Mutating an antibody Fv against a Lithospermum Pol polyprotein

The starting design is a 227-residue antibody Fv set against helices and connecting loops of the retrovirus-related Pol polyprotein from transposon TNT 1-94 of Lithospermum erythrorhizon. All structures and binding changes here are computed predictions, unconfirmed by measurement.

Target, possibly a single domain: MSDEKTLTKIPHFDGHYDHWSELMENLLKVKGLWSMIEGGFVEPLDNALPNDHQMELLEESRVKDHQVKHYMFQAIEKTLFEQILDRRTSKIVWDALKKKYGGNAKVNR

Starting design: VH: EVQLQESGPGLVKPGGSLSLSCAASGFTLSDYFMSWVRQTPERGLEWVAYITKSGKTDYAPSTVKGRFTVSRDNAKNTLYLQMNSLTSEDTAVYYCAAERFGSFMTFAYWGQGTLVTVSS VL: DIQMTQSPASLSASVGDRVTITCRASENIGIYLAWYQQKPGKSPKLLVYNAKILAEGVPSRFSGSGSGTDFSLTISSLQPEDFATYYCQHALITPATFGSGTKLEIK

In silico complex, binder last:
């Protein structure tokens, strides 16, 4: 039996960000994970103790963020992985790919 | 297609009680942090209460604490707000709302709203 | 509780105009601010969260800015469907509180 969704293949990143990003976005939406890229998750303020709501939210967000990073790290080559110096969140990794390889070069300049 | 549908409008006398329900379709309610938010022309939008995915609750302290109880029935995919000791200040349109995933107290999905009228 | 002060209370503008609505928090709320749009008889719709991030499906003519205590929402080229009331809301701590709204009307 395949995984629960037919979209289980992880799109390989071949340097063509626009095509890859649409395929990956679709995969993440099907898995209920796209929000981690759309807005990321925000850590509590450094000097505030999180309440029970914020703690529950943060723990769940960290798990989903690791799931997205899992997919993204499988999608990219080892040499590219090593070039992404800040890998703290999936959004940071995603935005790094977008900045380096994204879209219309004239617009992104 | 995510939808939240509150129970129909309610009319109650001061000192009375009313229970609101909010049925979710297109998603599983227990996958979201849920809130009740109410609105009047005079006071605008006011957060009332939330329930976390694990069932922990909190309430707006100035108006509702001790009188209102939020609860959830996961089998019916329904959120509830029990309102007791109602006053005219509780007259409002009540919305149920789901948080955007990953964002504290940030409401991405809203029901259509239901009017609660408390009058003598 | 943190108070949210919006200005202006109402604003008249024409299709195609650039409009800016402001919101001030009584305390530093970092980036934890949301903007909502509400049309008459409808529920609020999330436009912006974390001060600057557009919610899914929100047109790019909307943009949020600010941090700390001073925030703004800008519509770069007003469209007919943008005439509504706009609310800011802090999302730092409980209770979350909303601004009093800015009603954007057709000139």
């Amino acid at each position: 039996m395949s995984d629960e969704k037919t979209l289980t293949k992880i799109p390989h990143f071949d340097g063509h960000y626009d095509h890859w990003s649409e395929l990956m976005e679709n995969l993440l939406k099907v898995k209920g994970l796209w929000s981690m890229i759309e807005g990321g998750f925000v850590e509590p303020l450094d000097n505030a103790l999180p309440n029970d709501h914020q703690m529950e939210l943060l723990e769940e967000s960290r798990v989903k963020d690791h799931q997205v990073k899992h997919y993204m790290f499988q999608a990219i080559e080892k040499t590219l992985f090593e070039q992404i110096l800040d890998r703290r969140t999936s959004k940071i990794v995603w935005d790094a790919l977008k900045k380096k390889y994204g879209g219309n070069a004239k617009v992104n300049r | 297609e995510v939808q939240l549908q509150e129970s129909g409008p309610g009319l109650v006398k001061p000192g009375g009680s009313l229970s609101l329900s909010c049925a979710a379709s297109g998603f599983t309610l227990s996958d979201y942090f849920m809130s009740w938010v109410r609105q009047t022309p005079e006071r605008g939008l006011e957060w009332v209460a939330y329930i976390t995915k694990s069932g922990k609750t909190d309430y707006a302290p100035s108006t509702v604490k001790g009188r209102f109880t939020v609860s959830r029935d996961n089998a019916k995919n329904t959120l509830y707000l029990q309102m007791n000791s109602l006053t005219s200040e509780d007259t409002a349109v009540y919305y149920c709302a789901a948080e955007r995933f990953g964002s504290f107290m940030t409401f991405a999905y809203w029901g259509q709203g239901t009017l609660v009228t408390v009058s003598s | 509780d943190i108070q949210m002060t919006q200005s202006p209370a109402s604003l008249s503008a024409s299709v195609g105009d650039r409009v800016t609505i402001t919101c001030r928090a009584s305390e530093n709320i970092g980036i934890y601010l949301a903007w909502y749009q509400q049309k008459p008889g409808k529920s609020p719709k999330l436009l912006v969260y974390n001060a600057k991030i557009l919610a899914e499906g929100v047109p790019s003519r909307f943009s949020g800015s600010g941090s700390g205590t001073d925030f703004s929402l800008t519509i770069s080229s007003l469209q007919p469907e943008d005439f509504a009331t706009y609310y800011c809301q802090h999302a730092l701590i409980t209770p979350a509180t909303f601004g009093s709204g800015t009603k954007l009307e057709i000139k």

Numbering is sequential along each chain. Binder residues are labelled heavy or light, and unlabelled residues belong to the target.

Heavy F33, Y50, T52, E99, F104 and M105 surround the target's H53. CDR-H2 hydrogen-bonds to E56, while heavy K53 and heavy R100 form salt bridges with E60 and E38, respectively. The light chain lies along the stretch from G39 to L45 and reaches Q54. Each variant is built on and compared with the incumbent, the best design so far.

1. Heavy Y50F and light Y32T change two tyrosines. The first rests against H53, while the second covers V42 and L45 and hydrogen-bonds to the E43 backbone. Their predicted effect on binding is to weaken it. The variant has no reliable pose. Threonine may be too short to span that loop, but the two mutations cannot be separated.

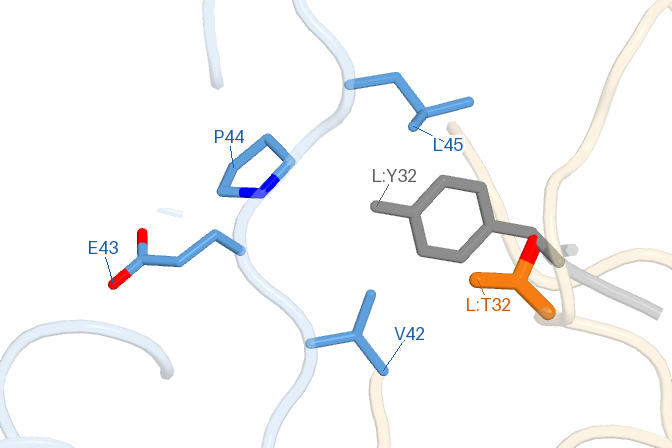
Light Y32T beside V42, E43, P44 and L45, with the old side chain gray, the new one orange and target residues blue. These views use one predicted model apiece and draw its polar contacts as dashes; the text goes by what most predictions agree on, which may be fewer bonds.

2. Heavy M105S and light I53S put serines in place of hydrophobic residues touching H53 and G39, respectively. For this variant, predicted affinity falls sharply. Its placement is uncertain, so lost nonpolar contact at either site is only a plausible explanation.

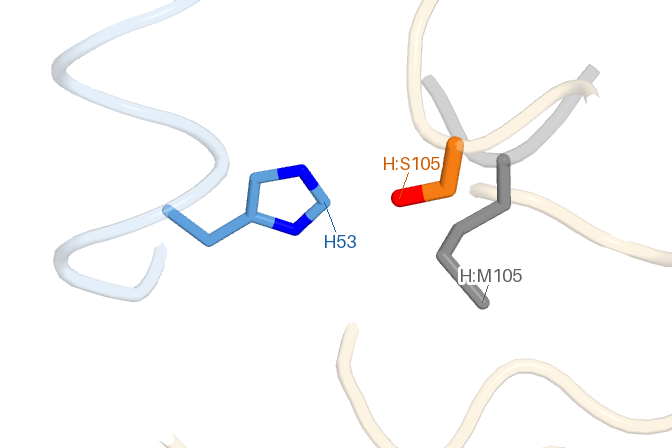
Heavy M105S next to the target's H53.

3. Light T94S removes a methyl group from a CDR-L3 residue that grazes N51. This mutation is expected to make binding weaker. No dependable pose emerges, but the methyl may supply useful contact with N51.

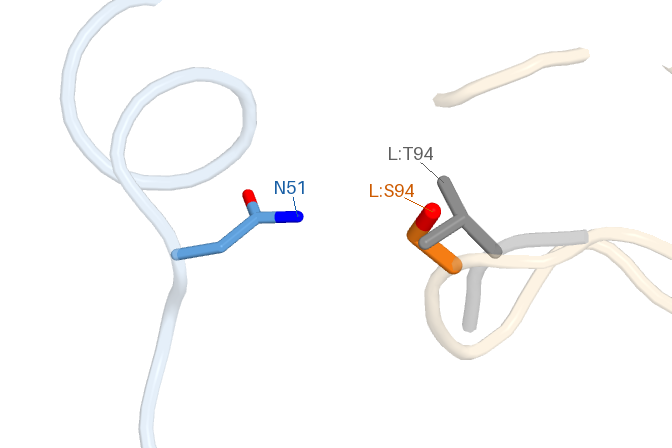
Light T94S next to the target's N51.

4. Heavy F33I replaces the CDR-H1 ring lying across H53, E56 and L57. What it does to modelled binding is weaken it greatly. The new contacts are unresolved; a branched side chain probably cannot cover this helix face as a flat ring does.

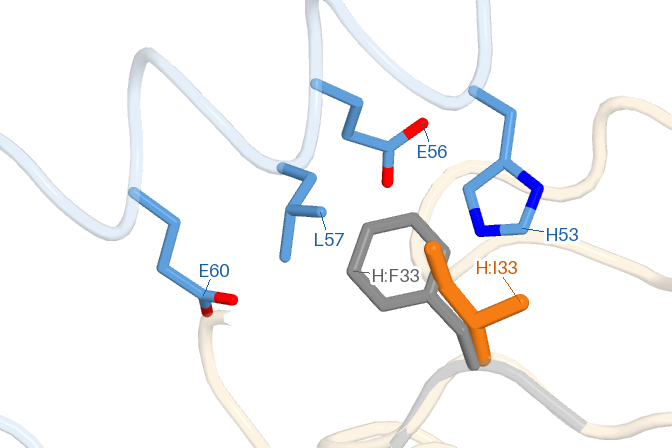
Heavy F33I, overlaid on the earlier pose, with H53, E56, L57 and E60.

5. Light L92A trims a leucine that leans on L45 and hydrogen-bonds to Q54 through its backbone. Predicted affinity rises, making this the incumbent. Alanine keeps the backbone bond, though its packing against L45 drops out, as does that of heavy M105 against H53. These losses do not explain the gain, but less bulk may let CDR-L3 settle more comfortably.

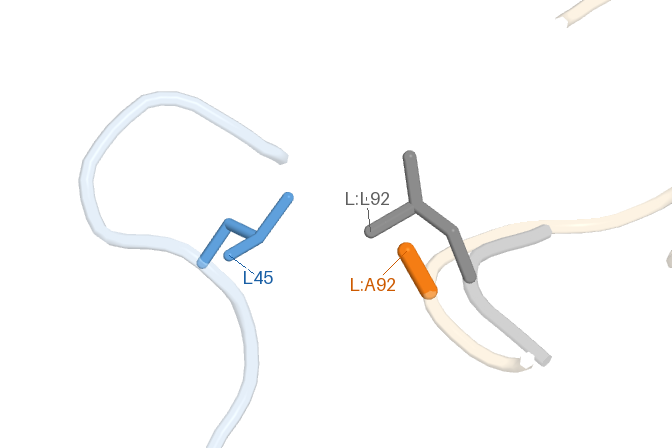
Light L92A beside the target's L45.

6. Heavy T52H alters a threonine that contacts H53 and hydrogen-bonds to E56. Adding it should, by prediction, make binding much weaker. There is no trustworthy pose, though a ring here could crowd the helix and disrupt the bonds to E56.

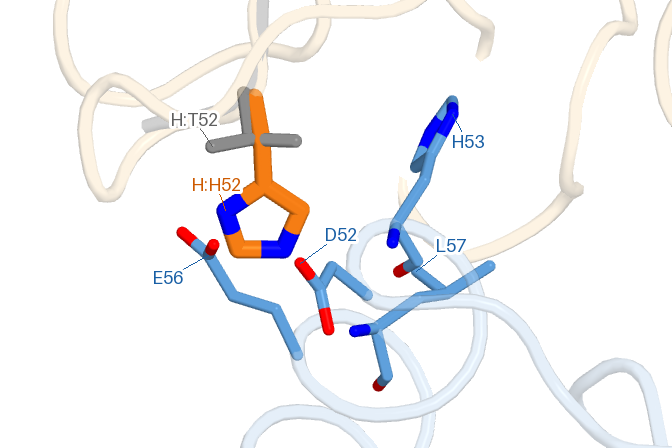
Heavy T52H, overlaid on the earlier pose, with D52, H53, E56 and L57.

7. Light T94L replaces a threonine that, in the incumbent, hydrogen-bonds to N51. Its computed effect is to strengthen binding, and it is carried forward. Leucine packs against N51, heavy Y50 gains a hydrogen bond to the H53 backbone, and heavy T52 closes on E56. Meanwhile heavy F101 loses packing with S35, M36 and E60, and heavy K53 nears the like-charged K64. Given the serine result, nonpolar bulk seems useful here, although the wider shift may contribute.

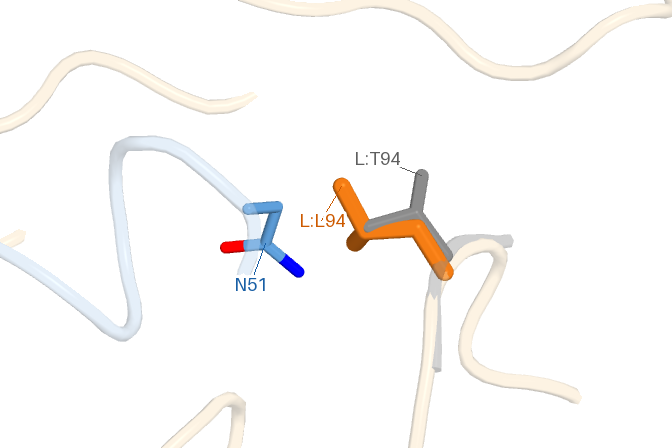
Light T94L beside the target's N51.

8. Heavy F33Q and heavy G102Y change the ring over H53, E56 and L57 and a CDR-H3 glycine skimming S35, G40, V42 and L57. Modelled affinity falls steeply relative to the incumbent. Without a credible pose, either the missing ring or crowding by tyrosine could be responsible.

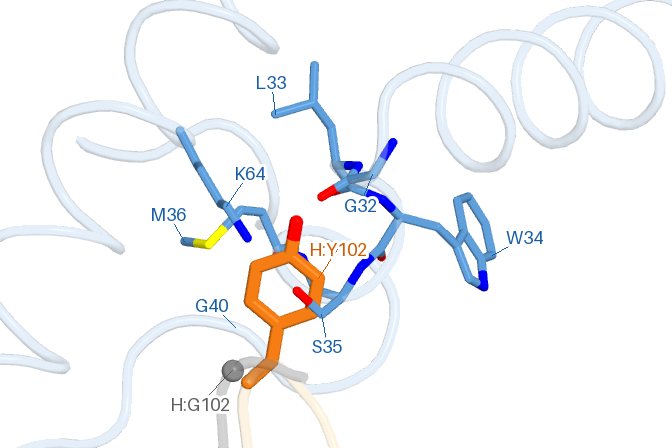
Heavy G102Y, overlaid on the earlier pose, near W34, S35, M36, G40 and K64.

9. Heavy Y50N replaces the tyrosine that now both rests on H53 and bonds to its backbone. Binding is expected to become weaker. Asparagine still hydrogen-bonds to H53 but no longer packs there. Heavy M105 regains H53, while packing is lost between heavy E99 and H53, heavy F104 and N51, and light I53 and E38. A polar contact apparently compensates only partly for the ring.

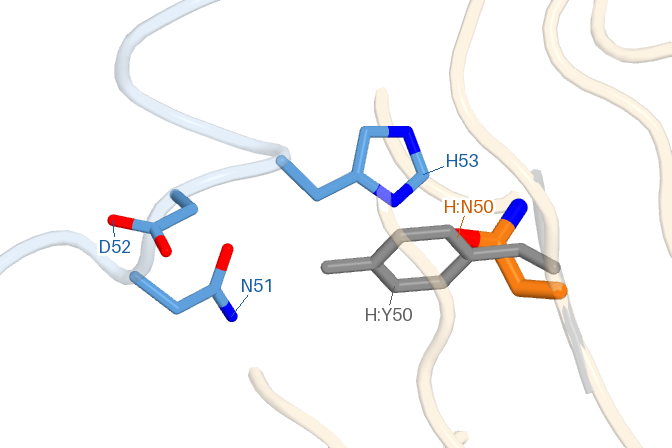
Heavy Y50N with the target's N51, D52 and H53.

10. Light G30N adds a side chain to a CDR-L1 position that brushes L45. Computed affinity rises, and the variant becomes the incumbent. Asparagine itself stays marginal to L45, but light I93 now packs against that leucine, suggesting an indirect benefit through loop positioning.

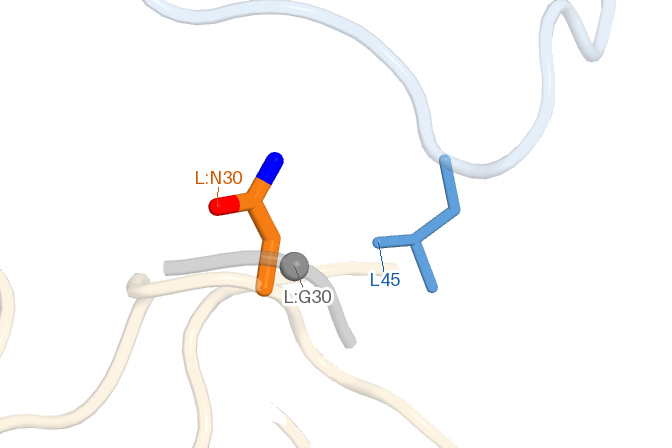
Light G30N near the target's L45.

11. Heavy S103Q lengthens a CDR-H3 residue in faint contact with V42, H53 and L57. It should leave predicted binding about the same, so the incumbent stays. Glutamine adds only a glancing contact with G39, and seems to fit without finding a useful partner.

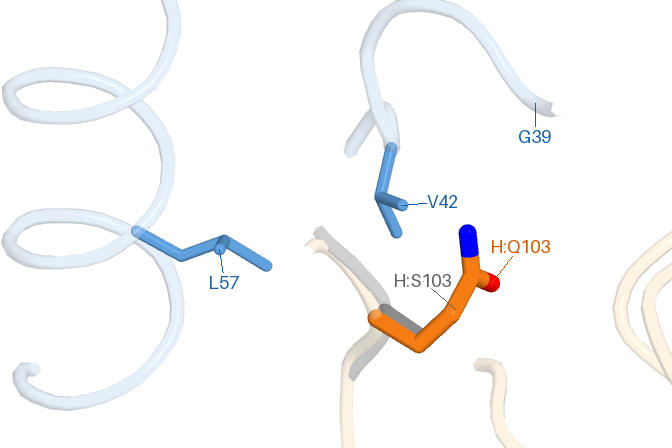
Heavy S103Q among the target's G39, V42 and L57.

12. Heavy F101V and heavy S103K change a phenylalanine now just grazing S35 and that same serine near V42, H53 and L57. Together their predicted effect is to weaken binding severely. Valine skims S35 and K64, while lysine lies against G39 and hydrogen-bonds to the G39 and G40 backbones. Light Y32 gains packing with L45, and light Y49 loses it with E38. The contacts do not explain so large a drop; desolvating lysine or removing the ring might.

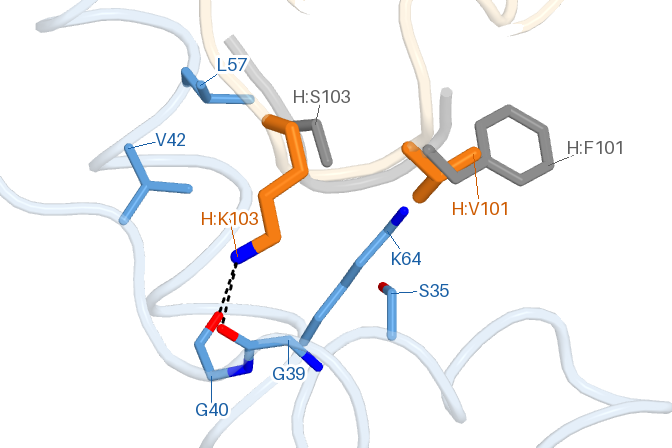
Heavy S103K and heavy F101V with S35, G39, G40, V42, L57 and K64.

13. Heavy F33L puts leucine in place of the ring spanning H53, E56 and L57. For this variant, predicted affinity falls a long way, and no convincing pose is found. Taken with isoleucine, this suggests that hydrophobicity is insufficient without the aromatic shape.

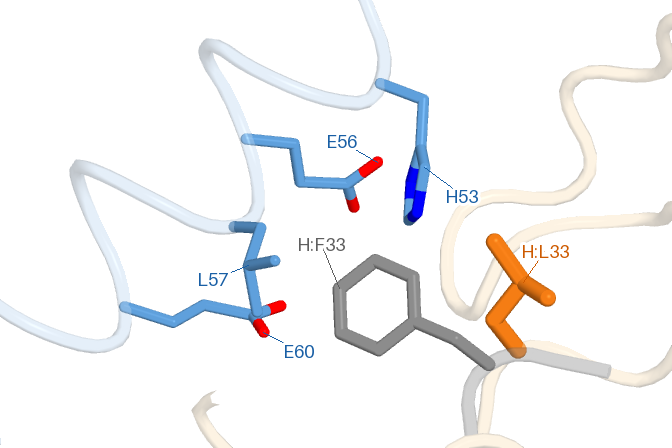
Heavy F33L, overlaid on the earlier pose, with H53, E56, L57 and E60.

14. Heavy Y50F and heavy F104L remove the hydroxyl from the tyrosine bonded to the H53 backbone and replace the ring touching N51, H53 and Q54. The pair is expected to make binding far weaker. The pose is unreliable, and either change could loosen the enclosure around H53.

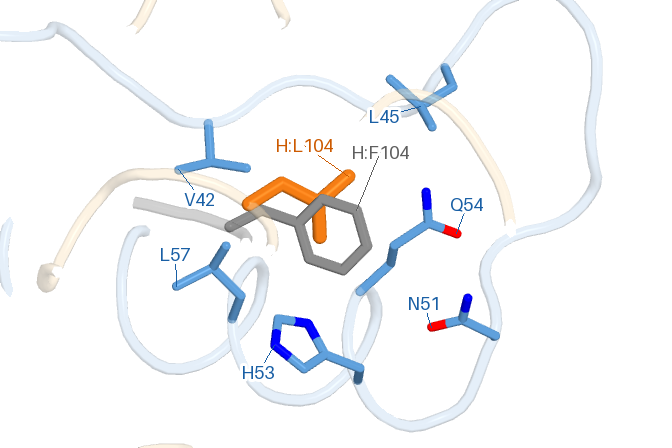
Heavy F104L amid V42, L45, N51, H53, Q54 and L57.

15. Heavy R100H and light Y49F alter two partners of E38: a salt-bridging arginine and a framework tyrosine that both packs and hydrogen-bonds there. Their modelled effect is to strengthen binding, and both are kept. Histidine hydrogen-bonds to E38, and phenylalanine retains the packing. A compact donor beside a nonpolar ring may suit this glutamate, but neither mutation can be credited alone.

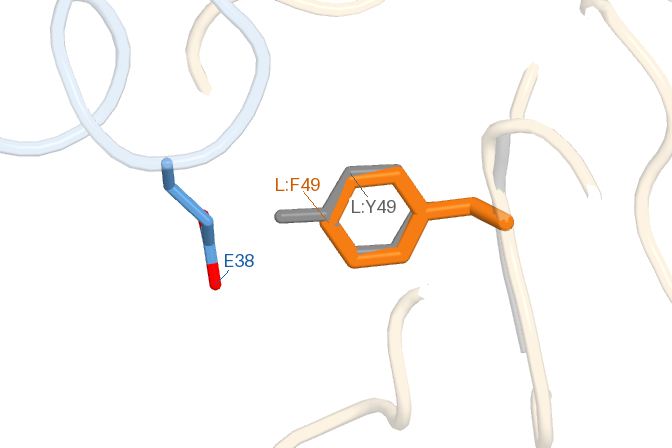
Light Y49F beside the target's E38.

16. Heavy Y50L replaces the tyrosine holding H53 through packing and a bond to its backbone. Predicted affinity falls heavily, with no well-defined pose. Leucine has neither a ring nor a polar group, which may be why it costs more than asparagine does.

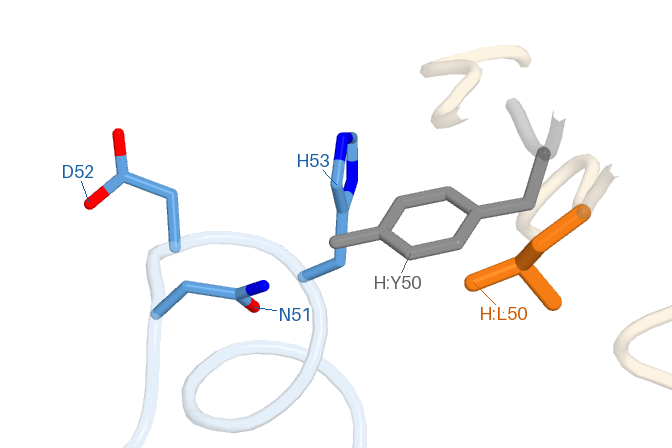
Heavy Y50L with the target's N51, D52 and H53.

The best design overall is variant 15, carrying heavy R100H and light G30N, Y49F, L92A and T94L. Its interface is modelled with confidence, and it is predicted to bind far better than the start.

Final design: VH: EVQLQESGPGLVKPGGSLSLSCAASGFTLSDYFMSWVRQTPERGLEWVAYITKSGKTDYAPSTVKGRFTVSRDNAKNTLYLQMNSLTSEDTAVYYCAAEHFGSFMTFAYWGQGTLVTVSS VL: DIQMTQSPASLSASVGDRVTITCRASENINIYLAWYQQKPGKSPKLLVFNAKILAEGVPSRFSGSGSGTDFSLTISSLQPEDFATYYCQHAAILPATFGSGTKLEIK

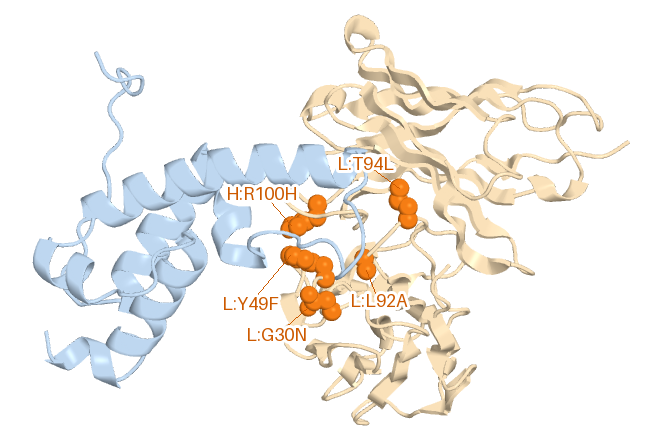
The final complex, with the target pale blue, the binder pale orange and side chains that differ from the start as orange spheres.

Against this target, the predictions favor an aromatic enclosure around H53: phenylalanine at heavy 33, tyrosine at heavy 50 and probably phenylalanine at heavy 104, which is changed only in a pair. Small hydroxyl residues at heavy 52 and 54 hold E56, and heavy K53 pairs with E60, though of these only heavy 52 is tested.

The predicted gains lie around that core: a small side chain at light 92, a larger nonpolar one at light 94, asparagine at light 30, and heavy H100 together with light F49 at E38. The predictions argue against aliphatic replacements at heavy 33 or 50, a bulky ring at heavy 52 and trimming light 94. They also counsel care across heavy 101 to 105, where every paired change fares badly, even one that adds hydrogen bonds.